# Side-chain replacements in a minibinder against a Chromatiaceae peptidase-domain protein

The surface this binder covers combines exposed strand backbone, a hydrophobic patch, several basic side chains and a short helix. It belongs to a Peptidase S24/S26A/S26B/S26C domain-containing protein from Chromatiaceae.

Target, possibly one domain of the protein: MKLHHQQAVLGPDGCLAAALDDGEQVVLRVTGDCMTPDLQDRAKVRVARSRLFVPGDVVAFYSVHQHRLMMHRFLGYVRSHGQWKLMTMADRGVRPDPLVAWPGVLGRVVAQSDRAYQVAPGKRLLAVGRYIVFCSRLLARHR

Starting 91-residue binder: MKKEKEVDIDEVNEILSIIHKILNSDESLDERMEMFYELLKKMPGNIQAFLFYIFFSRIREREERGDPKRGKEIEKALTKMYRRLLKKRKQ

The two are predicted to dock like this:
């Protein structure tokens, strides 16, 4: 008896699981200068789905506030309303983005222009420093 | 020939804007799902999955605050539409 691909009708949760398992990489052309000089306008970047990020990674995510796909520097995880969320920030920005819920994360940049994307140690240290500063500000503003 | 599809971020963002408008339109549910299908079928599978996941999650959030019966109806329609995309990718 030959094994066949599953033909069972997927329910809503089954479709969500299947969507998460569609983990091929995507090549995106970046627009804008919010991540210059690391990511130049119109650069081709490869984004891979990832379940764990390290400060300094560049993540592609859906912005709920701007209703668009964005690509910014990951600073760290923040616990908010019982869920872990991502704090991100444009390299050229002055404030972190609104916290990113996990469903909105596409992945991290793994290559730029056919070369492996390597995050300079200084960028990672800066991301950690920013994370500490902004998390401290969040705690001070919430009772 | 390589079949790796490059996708412009502006192209994805245009589709996100159109989908957002369709979700809030007065069109019938079936018509809206057909419009979603036609837009998403042009995208690579991982982008299709990403877009489906975002909108499904957003509808679940609205369902909790608003009309759960309406929300469930839309969830079923989106799930059916995504099954069509999955079936097309196997062809």
């Amino acid at each position: 008896m030959k094994l066949h691909h599953q033909q069972a009708v997927l329910g809503p949760d089954g479709c969500l699981a299947a969507a998460l398992d569609d983990g091929e990489q995507v090549v995106l052309r970046v627009t804008g200068d919010c991540m210059t000089p690391d990511l130049q306008d119109r650069a081709k970047v490869r984004v891979a789905r990832s379940r764990l990020f390290v400060p300094g990674d560049v993540v592609a995510f859906y912005s709920v506030h701007q209703h668009r796909l964005m690509m910014h520097r990951f600073l760290g995880y923040v616990r908010s309303h019982g869920q872990w969320k991502l704090m991100t920030m444009a390299d050229r920005g002055v404030r972190p983005d609104p916290l990113v819920a996990w469903p909105g994360v596409l992945g991290r940049v793994v290559a730029q222009s056919d070369r492996a994307y390597q995050v300079a140690p200084g960028k990672r240290l800066l991301a950690v420093g920013r994370y500490i500063v902004f998390c401290s500000r969040l705690l001070a503003r919430h009772r | 020939m390589k079949k790796e599809k490059e996708v412009d971020i502006d192209e994805v963002n245009e589709i996100l804007s159109i989908i957002h408008k369709i979700l809030n339109s007065d069109e019938s549910l079936d018509e809206r799902m057909e419009m979603f299908y036609e837009l998403l079928k042009k995208m690579p599978g991982n982008i299709q999955a990403f877009l489906f996941y975002i909108f499904f999650s957003r509808i679940r959030e609205r369902e909790e605050r608003g009309d759960p019966k309406r929300g469930k109806e839309i969830e079923k329609a989106l799930t059916k539409m995504y099954r069509r995309l999955l079936k097309k990718r196997k062809q």

All structures and binding effects here are computed, not measured. Each candidate is built from and compared with the parent, the best design so far. Replacements are always in the binder.

## E6N and R58W

Loop residue Glu6 lies against target Val27 and forms salt bridges with Arg29 and Lys44, while Arg58 in binder helix 3 only grazes target Tyr62, Val64 and His67. The candidate ranks far lower. It yields no reliable pose, so contacts cannot show which replacement is responsible.

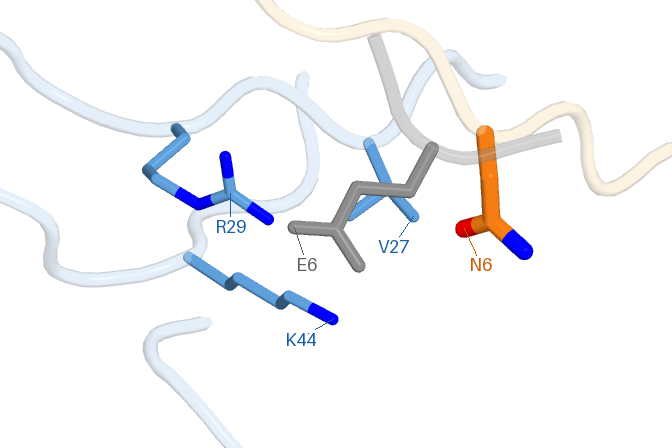
E6N near target Val27, Arg29 and Lys44, with the old side chain gray, the new one orange and target residues blue. These views use one predicted model apiece and draw its polar contacts as dashes; the text counts only contacts that most of the models share.

## F50Y

Phe50 in helix 3 sits among target Tyr62, Leu69, Gly104, Val105 and Leu106. Tyrosine is predicted to impair binding. The pose is uncertain, but this largely nonpolar pocket may accommodate the added hydroxyl poorly.

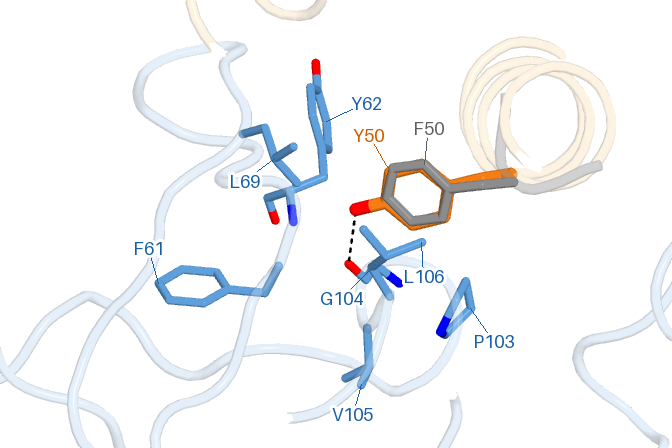
F50Y among target Tyr62, Leu69 and Leu106.

## D8I

The binder's loop residue Asp8 pairs with target Arg42. With isoleucine, computed binding goes down. No dependable pose emerges, though losing the charge pair is a plausible cause.

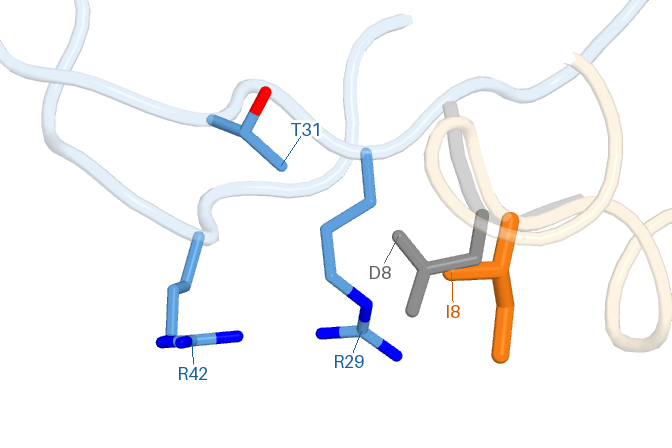
D8I beside target Arg29, Thr31 and Arg42.

## I9M and F50W

Ile9 in helix 1 touches target Val30 and Leu69 and shares a backbone hydrogen bond with Arg29, while binder Phe50 occupies the nonpolar pocket. This candidate ranks higher and becomes the parent.

Met9 keeps those contacts and reaches target Met70 and Met71. Trp50 stays in the pocket and hydrogen-bonds to the target's Gly104 backbone. Either the flexible chain's reach or the larger ring with its NH donor could explain the gain.

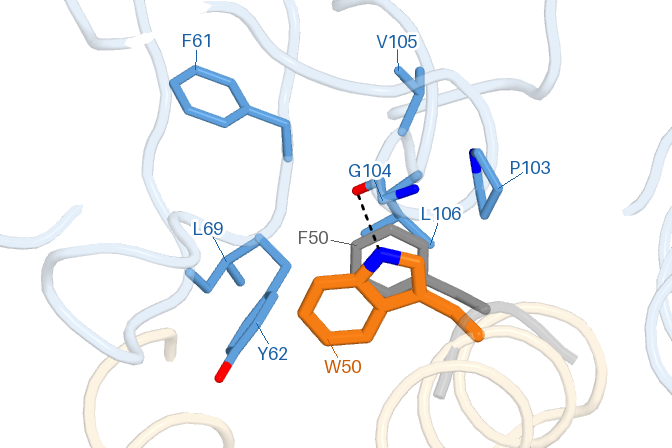
F50W among target Tyr62, Leu69, Gly104 and Leu106.

## Y53T and E75A

Tyr53 in helix 3 rests on target Leu16 and Pro103, whereas Glu75 in helix 4 has no lasting target contact. The pair is predicted to improve binding and is carried forward.

Thr53 meets target Leu16, Ala19 and Leu20, and nearby binder residues gain contacts, while Ala75 stays uninvolved. A smaller residue at 53 may let the helices settle together, although its effect is not isolated.

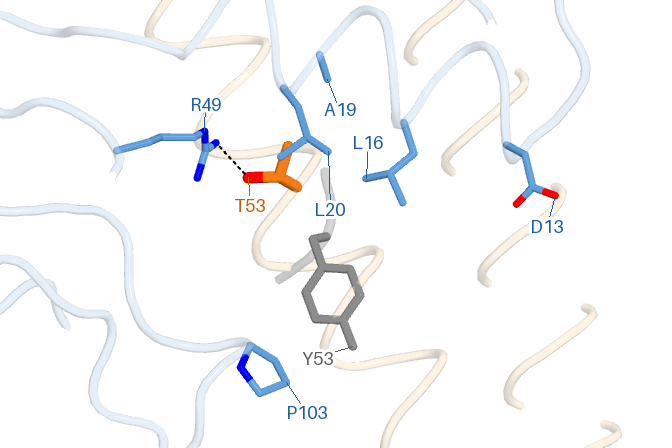
Y53T near target Leu16, Ala19, Leu20 and Pro103.

## N46Q

Asn46 in helix 3 touches target Val26 and hydrogen-bonds to the Gln25 backbone. Computed binding goes up, so glutamine stays. It bonds to the backbones of target Gln25, Val26 and Leu106, suggesting that the extra methylene brings the amide within reach of more partners.

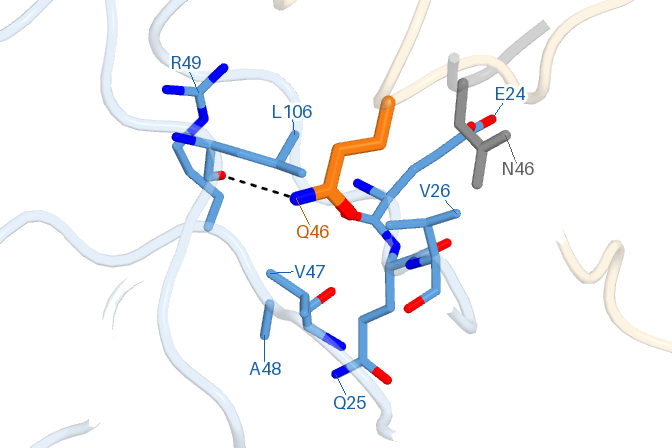
N46Q beside target Glu24, Gln25, Val26 and Leu106.

## D10S and R89Q

Asp10 in helix 1 hydrogen-bonds to target Thr31, and Arg89 in helix 4 pairs with target Asp22 and Glu24. The candidate is expected to be a weaker binder. Ser10 merely brushes Thr31 and Gln89 has no steady partner, so either polar loss could matter.

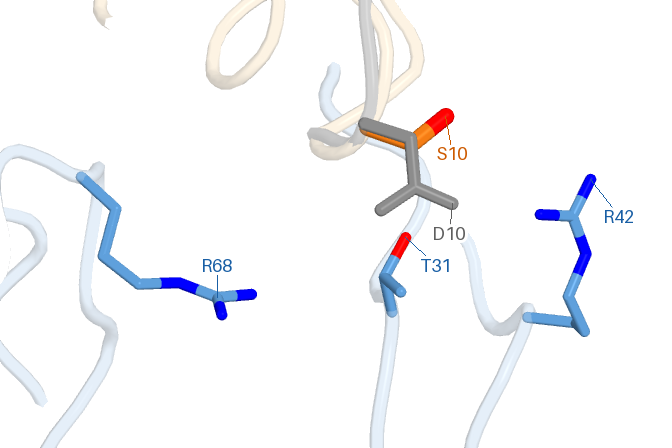
D10S near target Thr31, Arg42 and Arg68.

## Q46E

Binder Gln46 bonds to the target backbone at Gln25, Val26 and Leu106. Glutamate ranks lower. It bonds to the target's Glu24 backbone instead. Although similar in size, its carboxylate cannot donate hydrogen bonds and probably suits this acidic neighborhood poorly.

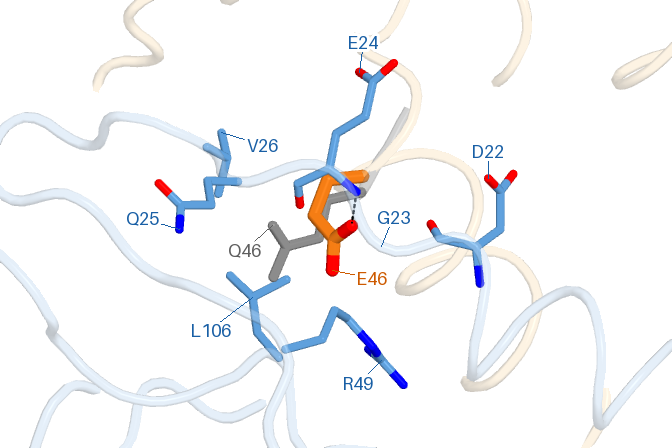
Q46E near target Asp22, Glu24, Gln25 and Val26.

## W50Y and K76E

Trp50 fills the pocket and bonds to target Gly104, while Lys76 in helix 4 skims target Pro12. Computed binding goes down sharply.

Tyr50 still packs there and bonds to the target's Tyr62 and Gly104 backbones, and Glu76 makes no steady contact. These contacts do not explain so large a drop. Tyrosine again looks unfavorable, but the charge reversal may contribute.

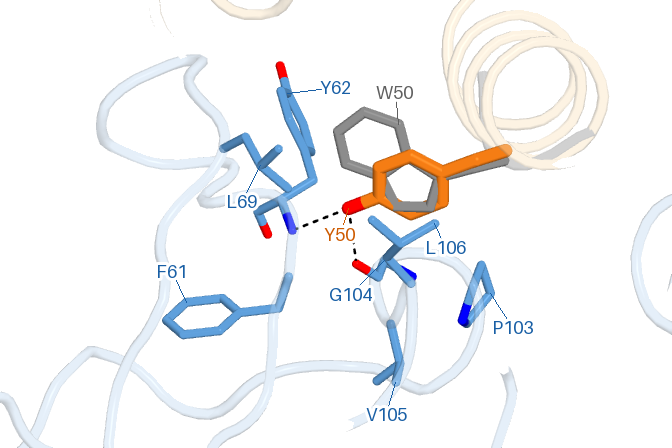
W50Y among target Tyr62, Leu69, Gly104 and Leu106.

## M9F and I47K

Met9 nestles among target Leu28, Val30, Leu69, Met70 and Met71, and Ile47 in helix 3 covers target Val26 and Leu106. This candidate is expected to be a much weaker binder. It cannot be placed reliably. A rigid ring might crowd the first site, or lysine might bury a charge in the second.

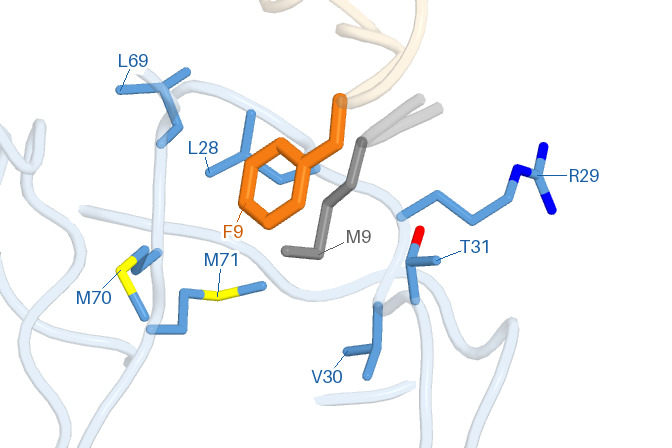
M9F among target Leu28, Val30, Leu69 and Met71.

## D8N and R83Q

Asp8 contacts target Arg29 and Thr31 besides pairing with Arg42, while Arg83 in helix 4 bonds to the target's Leu10 backbone. Together the replacements are predicted to impair binding. Asn8 loses the salt bridge and Gln83 the backbone bond. As with D8I, the charge at 8 may matter, though here the two effects cannot be separated.

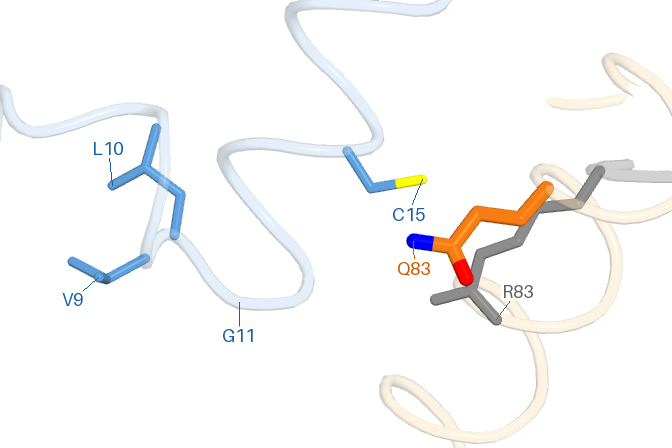
R83Q near target Leu10, Gly11 and Cys15.

## I54A and F56H

In helix 3, Ile54 leans on target Tyr62, and Phe56 on target Pro12 and Leu16. Computed binding is essentially unchanged, and the parent stays. Ala54 makes a backbone hydrogen bond with target Pro103, while His56 hardly reaches Leu16. Either the lost packing matters little or new contacts offset it.

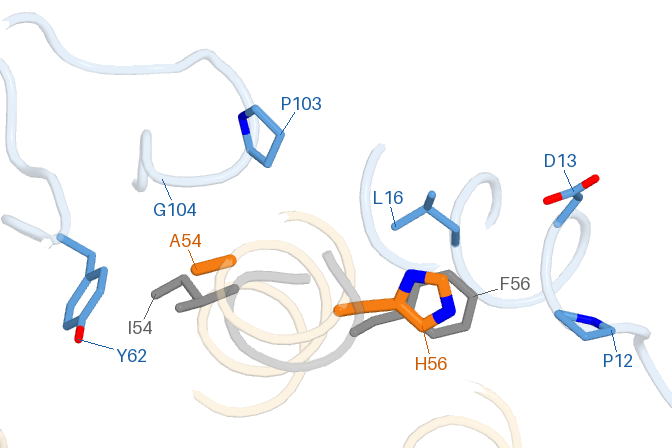
I54A and F56H near target Pro12, Leu16, Tyr62 and Pro103.

## N24S and I54V

Asn24 in helix 1 has no steady target partner, and binder Ile54 touches target Tyr62. The candidate ranks higher and takes over as parent.

Ser24 remains unengaged and Val54 still touches Tyr62, so local contacts offer little explanation. The pose shifts, however, with binder Val7 reaching target Leu28 and binder Asp10 pairing with target Arg42. That repositioning may account for the gain.

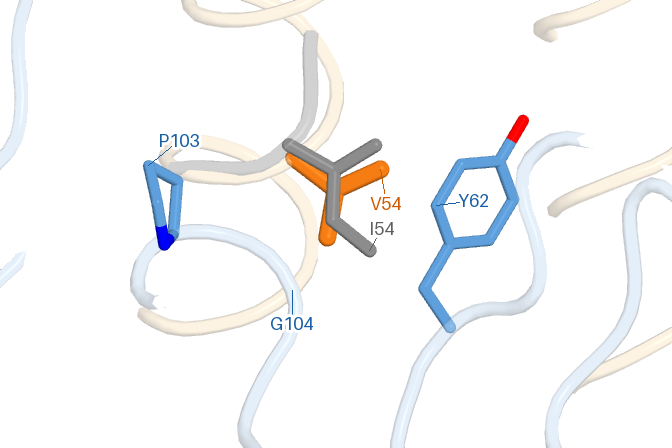
I54V beside target Tyr62, Pro103 and Gly104.

## L85V

Leu85 in helix 4 lies against target Leu20. With valine, the design is expected to be a weaker binder. The contact survives, leaving the cause unclear, though valine's shorter reach and lower helix propensity could contribute.

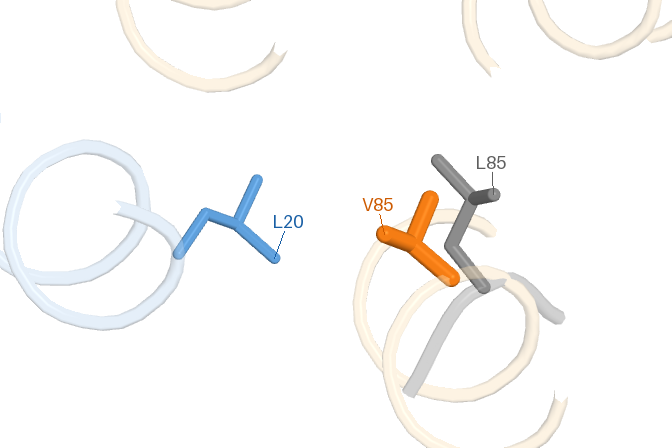
L85V beside target Leu20.

## E6V

Glu6 lies across target Val27, Arg29 and Lys44, forming salt bridges with the latter two. The candidate ranks about level with the parent and is not kept. Val6 touches the same residues without a charge, suggesting that packing can suffice here and that lost salt bridges alone do not explain the E6N and R58W result.

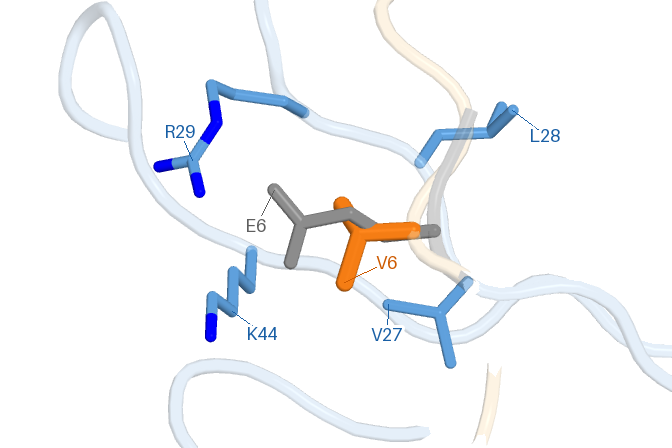
E6V near target Val27, Arg29 and Lys44.

## T53M

In the current parent, Thr53 contacts target Pro103. Methionine is predicted to impair binding. It adds target Leu16, Ala19 and Leu20, but binder Ala49, Trp50 and Phe52 lose contacts. Its bulk may disturb these neighbors, consistent with the earlier result for Y53T and E75A.

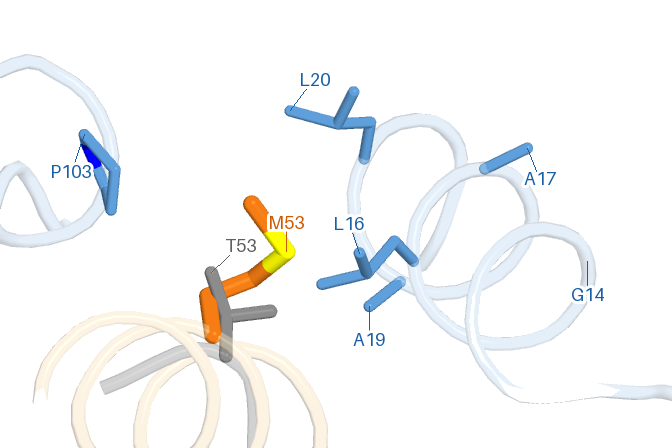
T53M near target Leu16, Ala19, Leu20 and Pro103.

## The resulting design and what the target favors

The best design carries I9M, N24S, N46Q, F50W, Y53T, I54V and E75A. It ranks far higher than the start, and its interface is confidently predicted.

Final sequence: MKKEKEVDMDEVNEILSIIHKILSSDESLDERMEMFYELLKKMPGQIQAWLFTVFFSRIREREERGDPKRGKEIAKALTKMYRRLLKKRKQ

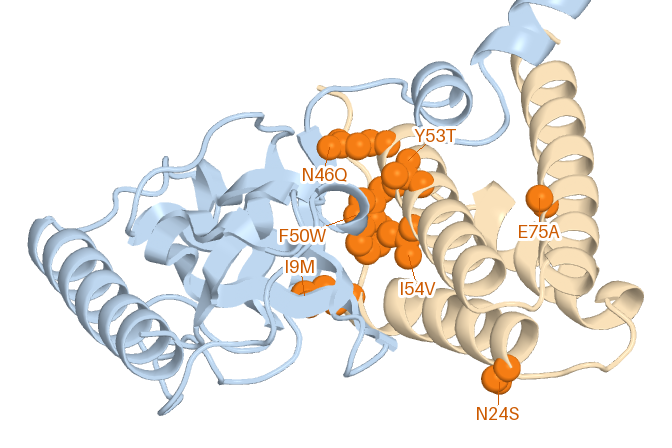
The final complex, with the target pale blue, the binder pale orange and replaced side chains as orange spheres.

The predictions favor a hydrophobic center, with binder Met9 against target Val30, Leu69 and Met71, binder Ile47 over target Val26 and Leu106, and binder Trp50 in the pocket by target Tyr62. Support for these choices comes from paired replacements.

Around that center, they favor backbone pairing from binder positions 7 and 9 to the target strand, aspartates at 8 and 10 facing target Arg42, and glutamine at 46, the only gain traced to a single replacement. Compact residues suit binder positions 53 and 54, leucine suits 85, and position 6 accepts glutamate or valine.

The predictions argue against tyrosine at 50, glutamate at 46, methionine at 53, valine at 85 and removing the charge at 8. They also strongly disfavor combining M9F with I47K, or E6N with R58W.